The target is a YCII-related domain-containing protein.

Target sequence: MKQYAVVAYDYTDAEAIDRRIAHREAHLEGLRQLARQGHFLSGGAILNEEGKMIGSNAHFLFADRQALDAWLATEPYMTGRVWEDVNIREVRLFDPHG

Starting antibody Fv, numbered sequentially along each chain: VH: QVQLVQSGAEVKKPGASVKVSCKASGYTFTDAFIHWVRQAPGQGLEWMGRILPLNGNTKYAPRLQDRVTMTRDTSTSTVYMELSSLRSEDTAVYYCARQLIPELSIDYWGQGTTVTVSS VL: DVVMTQSPLSLPVTLGQPASISCKSSQSLLLSRGDSVLNWFQQRPGQSPRRLIYEASNRASGVPDRFSGSGSGTDFTLKISRVEAEDVGVYYCMQQKSYPLTFGQGTRLEIK

The two are predicted to dock like this:
Amino acid sequence: MKQYAVVAYDYTDAEAIDRRIAHREAHLEGLRQLARQGHFLSGGAILNEEGKMIGSNAHFLFADRQALDAWLATEPYMTGRVWEDVNIREVRLFDPHG
Amino acid sequence: QVQLVQSGAEVKKPGASVKVSCKASGYTFTDAFIHWVRQAPGQGLEWMGRILPLNGNTKYAPRLQDRVTMTRDTSTSTVYMELSSLRSEDTAVYYCARQLIPELSIDYWGQGTTVTVSS
Amino acid sequence: DVVMTQSPLSLPVTLGQPASISCKSSQSLLLSRGDSVLNWFQQRPGQSPRRLIYEASNRASGVPDRFSGSGSGTDFTLKISRVEAEDVGVYYCMQQKSYPLTFGQGTRLEIK
Repeated sequence: MKQYAVVAYDYTDAEAIDRRIAHREAHLEGLRQLARQGHFLSGGAILNEEGKMIGSNAHFLFADRQALDAWLATEPYMTGRVWEDVNIREVRLFDPHG
Repeated sequence: QVQLVQSGAEVKKPGASVKVSCKASGYTFTDAFIHWVRQAPGQGLEWMGRILPLNGNTKYAPRLQDRVTMTRDTSTSTVYMELSSLRSEDTAVYYCARQLIPELSIDYWGQGTTVTVSS
Repeated sequence: DVVMTQSPLSLPVTLGQPASISCKSSQSLLLSRGDSVLNWFQQRPGQSPRRLIYEASNRASGVPDRFSGSGSGTDFTLKISRVEAEDVGVYYCMQQKSYPLTFGQGTRLEIK
């Protein structure tokens, strides 16, 4: 199993924030399911200086990049055009508890 | 087949209000924004605002925000646009138009509703 | 407000000849990955508008391939490679980058 960081920034058109709001519950439910399976480790919104959501950052555990990409293709923030700029890196996360 | 069917023509006096309906069919009503766009005789298109039927959120053009109200009824798949304190310059054809939530463009337009404000 | 400026406002064209319509925005319409939130609509006489081009260059379903869109940022063009009689009408560009959403003034295409 490999660890991935996903850093995504939203579309910047006039309707982008309403698309995020419209897809938010499906997105969160999908992440809860991934967490129960051990695939979602942590994450949250990226904020601008005004405290508005402009993106997301998250850490995942998948067998390989192909498995992550397969999940990403069904992610409500991808299919709903919430995330425009998605950056993925394999990472090694520090576990401060042992 | 996607359809946006609007209510019929209206004739109003200055100072009155008009409420135009737009009934959607052929798609899931809560999957799209509905915009309102008007066109005065011989003139171009003016965006008035839009509603998101999923949650009722609205955005209005600043020139009209004090006079326009948009609402929806999810049980009838219908959007309403009400324009108050009518003036002769509000004489126009009023269109509703659909934009699917993941899209960045309007894709279907209603047939239009003529509102005439006679002084 | 983002001001959309079309030229020409009146475009007489001979049947079978190309036509070109310019649309300029007062502010950039770019997204971070390079797409532009600029759309083109056609309004035939007595009809509702219909979508021709979305996101600057994508032809809508059912639109003949003689229509094409190009441009990025602030400068956009709609081209008709060979004008047909059914192309008579008014063409509008529209930006959806910033509220209020705004249209160009329209370009009236006529057969001369």

All structures and binding outcomes here are computed predictions, and none comes from an assay.

Are light R33K and light K97M together expected to enhance or reduce affinity? They are expected to enhance it, and both enter the parent sequence, the best design so far. Light K33 keeps arginine's contacts with target E84 and D85, while light M97, like lysine, rests against target T12 and D13 and shares a backbone hydrogen bond with A14. These unchanged contacts do not explain the gain.

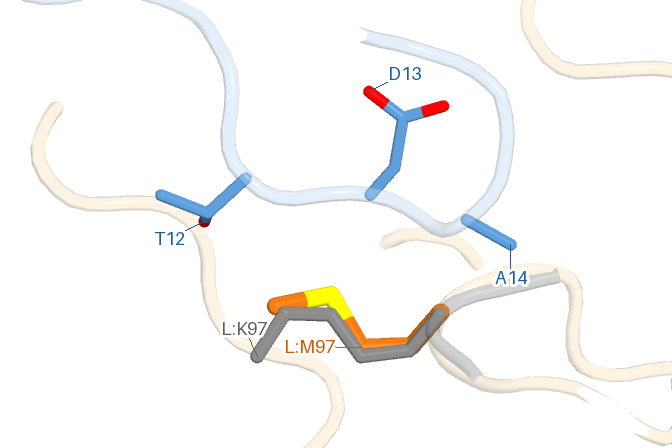
Light K97M beside target T12, D13 and A14, with the old side chain gray, the new one orange and target residues blue. Only one of the repeated predictions is pictured each time, with dashes for its possible hydrogen bonds; the description keeps to bonds found in a majority of the models.

How does the variant with heavy Q99N and light V37G bind compared with the parent sequence? It is predicted to bind far more weakly and is dropped. Heavy Q99 hydrogen-bonds to target E15, which the shorter asparagine hardly reaches, and glycine loses valine's contact with target D13. Either loss could be responsible.

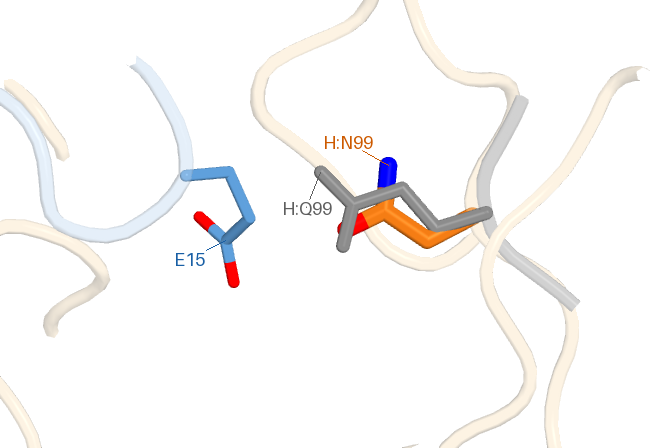
Heavy Q99N beside target E15.

Can heavy L54P with light S32N be regarded as beneficial for engaging the target? No, the pair is predicted to be inconsequential and is not kept. Proline loses leucine's contact with target A22, and asparagine retains only the backbone one of serine's two hydrogen bonds to target E84. Added contacts from light L31 to target T12 and D13 may compensate.

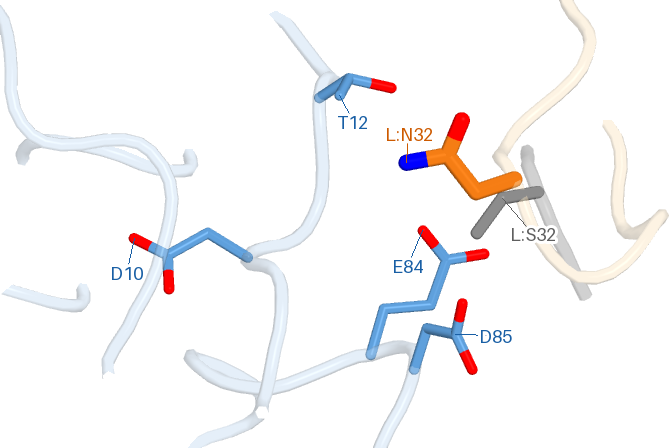
Light S32N near target T12, E84 and D85.

Do light S32T and light E55G make this binder stickier? No, it is modelled as about equally sticky, so the parent sequence stands. Threonine trades one hydrogen bond to target E84 for contact with D85, and glycine gives up a salt bridge to target R81. Heavy E103 now pairs with that arginine, perhaps supplying the missing negative charge.

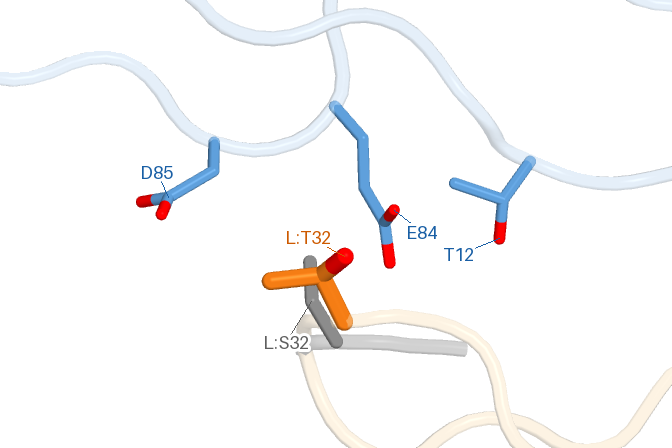
Light S32T near target T12, E84 and D85.

Good or bad for binding: heavy I101V with light M97R? Bad, by prediction, and neither is kept. The smaller valine still touches target R19 but no longer reaches A22. Arginine adds hydrogen bonds to target T12 but leaves D13, while neighbouring light Q96 loses its bonds to target A14 and E15. The losses appear to outweigh the new bonds.

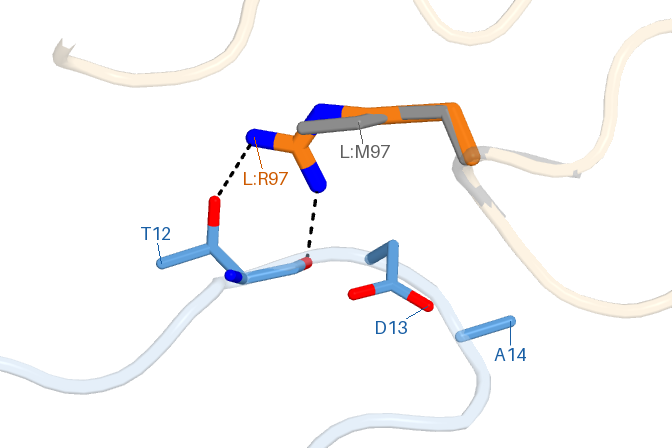
Light M97R beside target T12, D13 and A14.

Is heavy P102D expected to be affinity-enhancing or affinity-reducing? It is expected to be enhancing and joins the parent sequence. Aspartate preserves proline's contact with target G80 and adds a hydrogen bond to target H23. A carboxylate is a good acceptor for a histidine ring's NH, which plausibly explains the benefit of this single CDR-H3 change, although other contacts shift too.

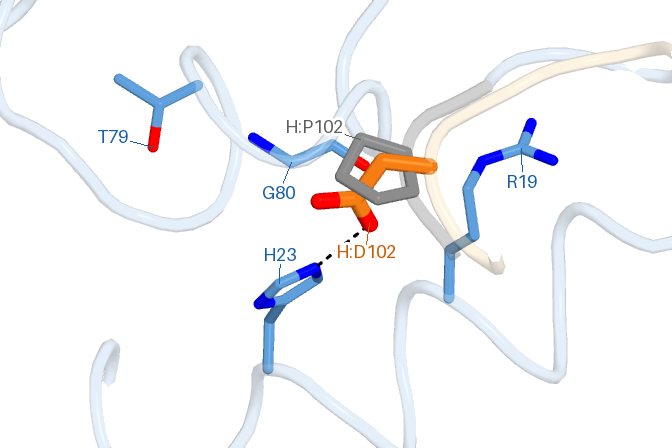
Heavy P102D among target R19, H23, T79 and G80.

How does binding with heavy L104F and light L31R compare with that of the parent sequence? It is predicted to be far weaker, and both leucines stay. Each lies against target Y11, with heavy L104 also touching target D13 and R81, and light L31 target T12. A larger ring or a new charge may disrupt this packing, but the variant cannot be placed reliably on the target, so its contacts are unknown.

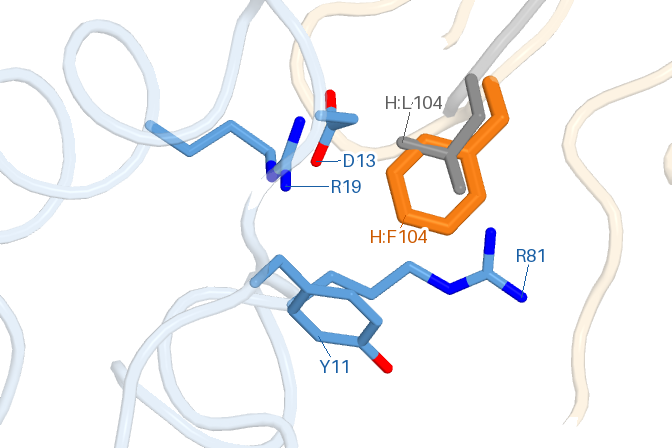
Heavy L104F with target Y11, D13, R19 and R81.

Can light M97Y be considered beneficial for engagement? No, it is computed to make little difference, and methionine stays. Tyrosine keeps the backbone bond to target A14, adds a hydrogen bond to T12 and touches D13. Other binder residues lose contact with target T12 and D13, possibly cancelling the gain.

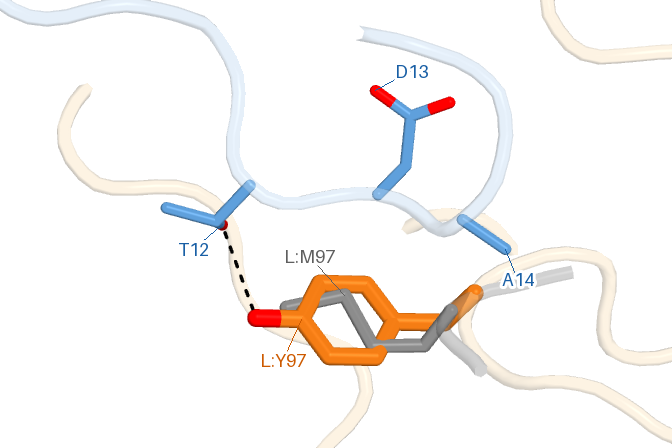
Light M97Y beside target T12, D13 and A14.

Do heavy I101W and light S32N make the antibody stickier to the target? No, it is predicted to be less sticky, and the pair is discarded. Tryptophan extends beyond target R19 to A22 and H23, while heavy D102 loses its bond to that histidine. Asparagine again gives up a bond to target E84. Since light S32N is tolerated in an earlier pair, crowding by tryptophan seems the likelier cause.

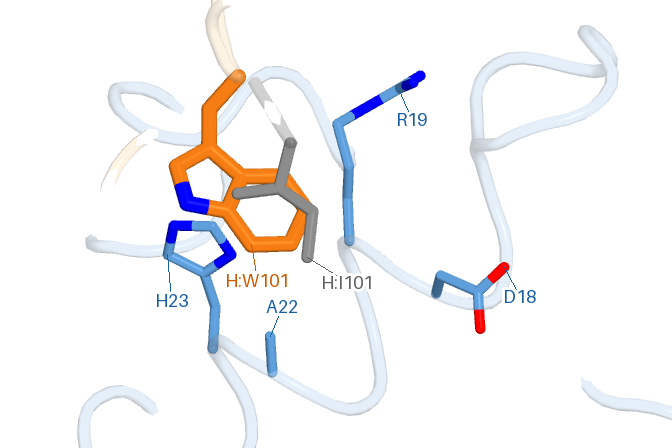
Heavy I101W beside target D18, R19, A22 and H23.

Good or bad for binding: light E55W with light Y99V? Neither, in the prediction, so the parent sequence is unchanged. Tryptophan lies against target R81 in place of a salt bridge, and valine only grazes target A14, losing tyrosine's contacts with E15. New interactions, including a salt bridge from heavy R50 to target E15, may make up the difference.

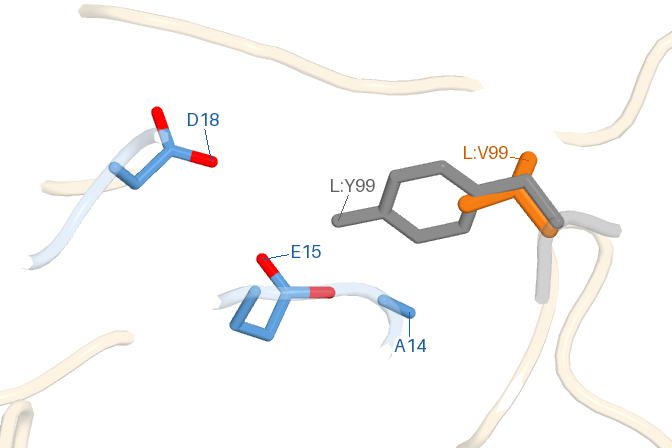
Light Y99V near target A14, E15 and D18.

Are heavy D102W and heavy L104E expected to raise or lower affinity? They are expected to lower it greatly and are not kept. Tryptophan stays against target G80 but lacks the bond to H23. Glutamate forms a salt bridge with target R81 but abandons leucine's contacts with Y11 and D13. The trial cannot divide the cost between them.

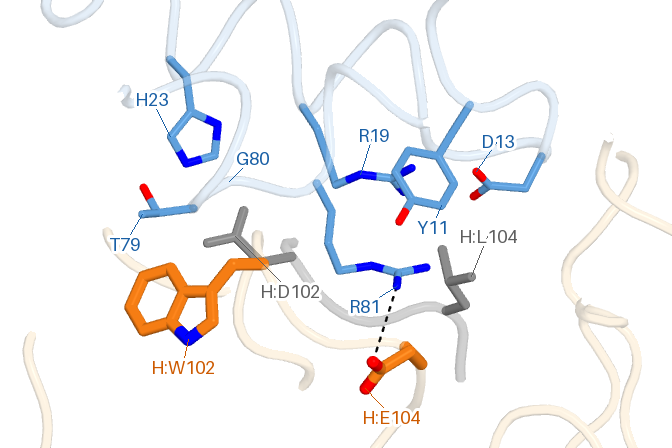
Heavy D102W and L104E with target Y11, D13, H23, G80 and R81.

How does the light V37I variant bind relative to the parent sequence? Its predicted binding is much the same, and valine remains. Despite its extra carbon, isoleucine only brushes target D13, which valine sits against. Light M97 picks up contact with that aspartate, perhaps offsetting losses here and elsewhere.

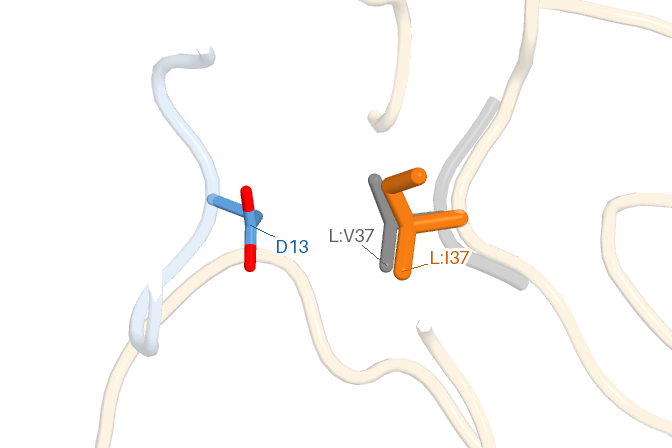
Light V37I beside target D13.

Can light Q96V with light Y99F be regarded as beneficial for engagement? Yes, the pair is predicted to be beneficial and enters the parent sequence. Valine retains the backbone bond to target A14, and phenylalanine still covers A14 and E15, though without tyrosine's hydrogen bond. Heavy R50 gains a salt bridge to target E15, and heavy N57 a hydrogen bond to target D18. Removing the hydroxyl may free the glutamate for arginine, but neither change is tested alone.

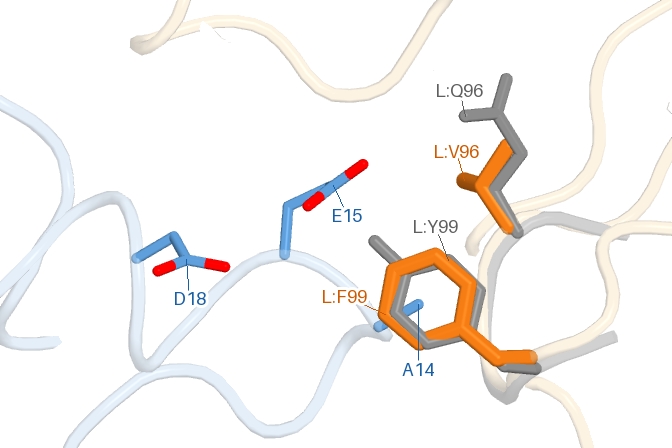
Light Y99F and Q96V near target A14, E15 and D18.

Do heavy N57K and light V37M make this binder stickier? No, it is modelled as less sticky, and both are dropped. Lysine replaces the hydrogen bond to target D18 with a salt bridge, and methionine settles against target D13, which valine now scarcely reaches. Heavy L104 loses contact with target D13, but the contacts do not clearly explain the decline.

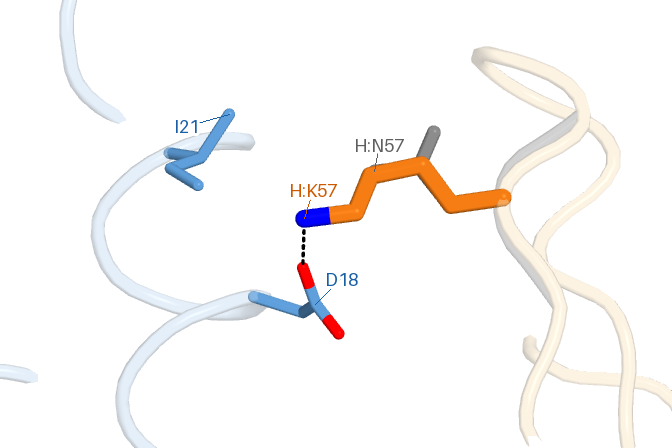
Heavy N57K near target D18 and I21.

Good or bad for binding: heavy F33H with heavy D102H? The prediction is very bad, and the parent sequence stands. Heavy H33 touches target E15 but loses phenylalanine's contact with target D18, which also loses its bond from heavy N57. Heavy H102 meets target G80 without aspartate's bond to target H23. Both changes may contribute.

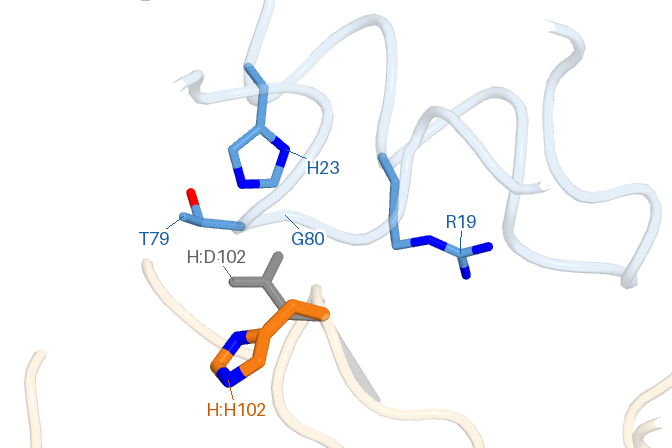
Heavy D102H among target R19, H23, T79 and G80.

Is heavy D102L expected to enhance or reduce affinity? It is expected to reduce it sharply, so aspartate stays. Leucine still touches target G80 and gains a backbone bond to R81, but its nonpolar side chain cannot hydrogen-bond to H23. Heavy I101 and L104 also lose contact with target A22 and Y11, respectively. This suggests that aspartate both anchors CDR-H3 and helps position its neighbours.

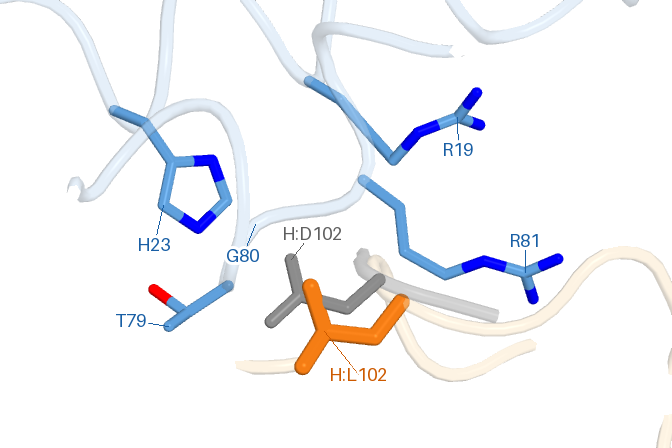
Heavy D102L among target R19, H23, G80 and R81.

How does the variant with light E55T and light V96Y bind compared with the parent sequence? It is predicted to bind more weakly and is set aside. Threonine loses the salt bridge to target R81, while tyrosine keeps the backbone bond to target A14. Earlier pairs lose that bridge without net harm, so tyrosine's bulk may be at fault, though the contacts do not show this.

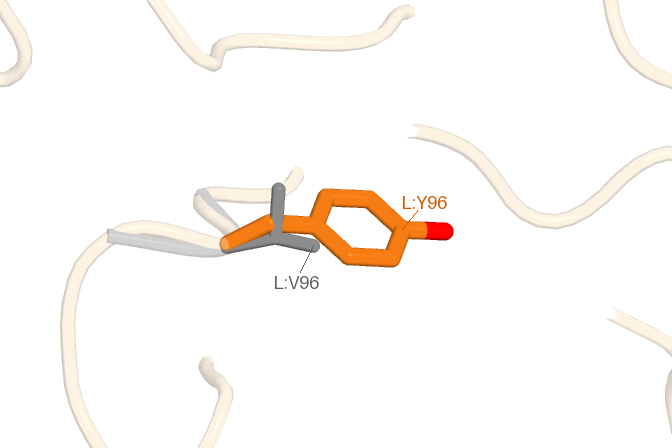
Light V96Y, with no target residue close enough to be drawn.

The best design carries heavy P102D and light R33K, Q96V, K97M and Y99F, and is predicted to bind far better than the start, with a confidently modelled interface.

Final sequence: VH: QVQLVQSGAEVKKPGASVKVSCKASGYTFTDAFIHWVRQAPGQGLEWMGRILPLNGNTKYAPRLQDRVTMTRDTSTSTVYMELSSLRSEDTAVYYCARQLIDELSIDYWGQGTTVTVSS VL: DVVMTQSPLSLPVTLGQPASISCKSSQSLLLSKGDSVLNWFQQRPGQSPRRLIYEASNRASGVPDRFSGSGSGTDFTLKISRVEAEDVGVYYCMQVMSFPLTFGQGTRLEIK

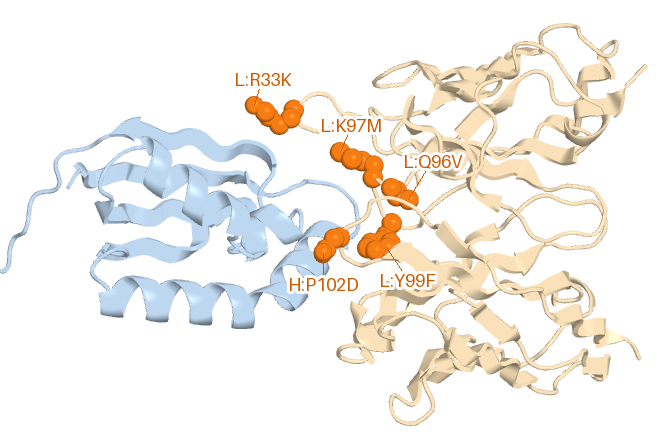
The final complex, with the target pale blue, the binder pale orange and side chains that differ from the start as orange spheres.

Against this target, the predictions most clearly favor aspartate at heavy 102, a short hydrogen-bond acceptor facing target H23. Paired changes suggest keeping medium aliphatic side chains at heavy I101, against target R19 and A22, and at heavy L104 and light L31, around target Y11. The acidic target residues E15 and D18 appear well served by the aromatic heavy F33 and light F99, the positive heavy R50 and the neutral amides of heavy N57 and Q99.

Light 96 and 97 hold target A14 through their backbones, with valine and methionine in the favored design, while light S32 and K33 hydrogen-bond to target E84. Heavy 54 and light 32 and 55 seem more forgiving. Above all, the predictions favor preserving the bond to target H23, avoiding large aromatic replacements in CDR-H3, and not trading existing packing for an extra salt bridge or hydrogen bond.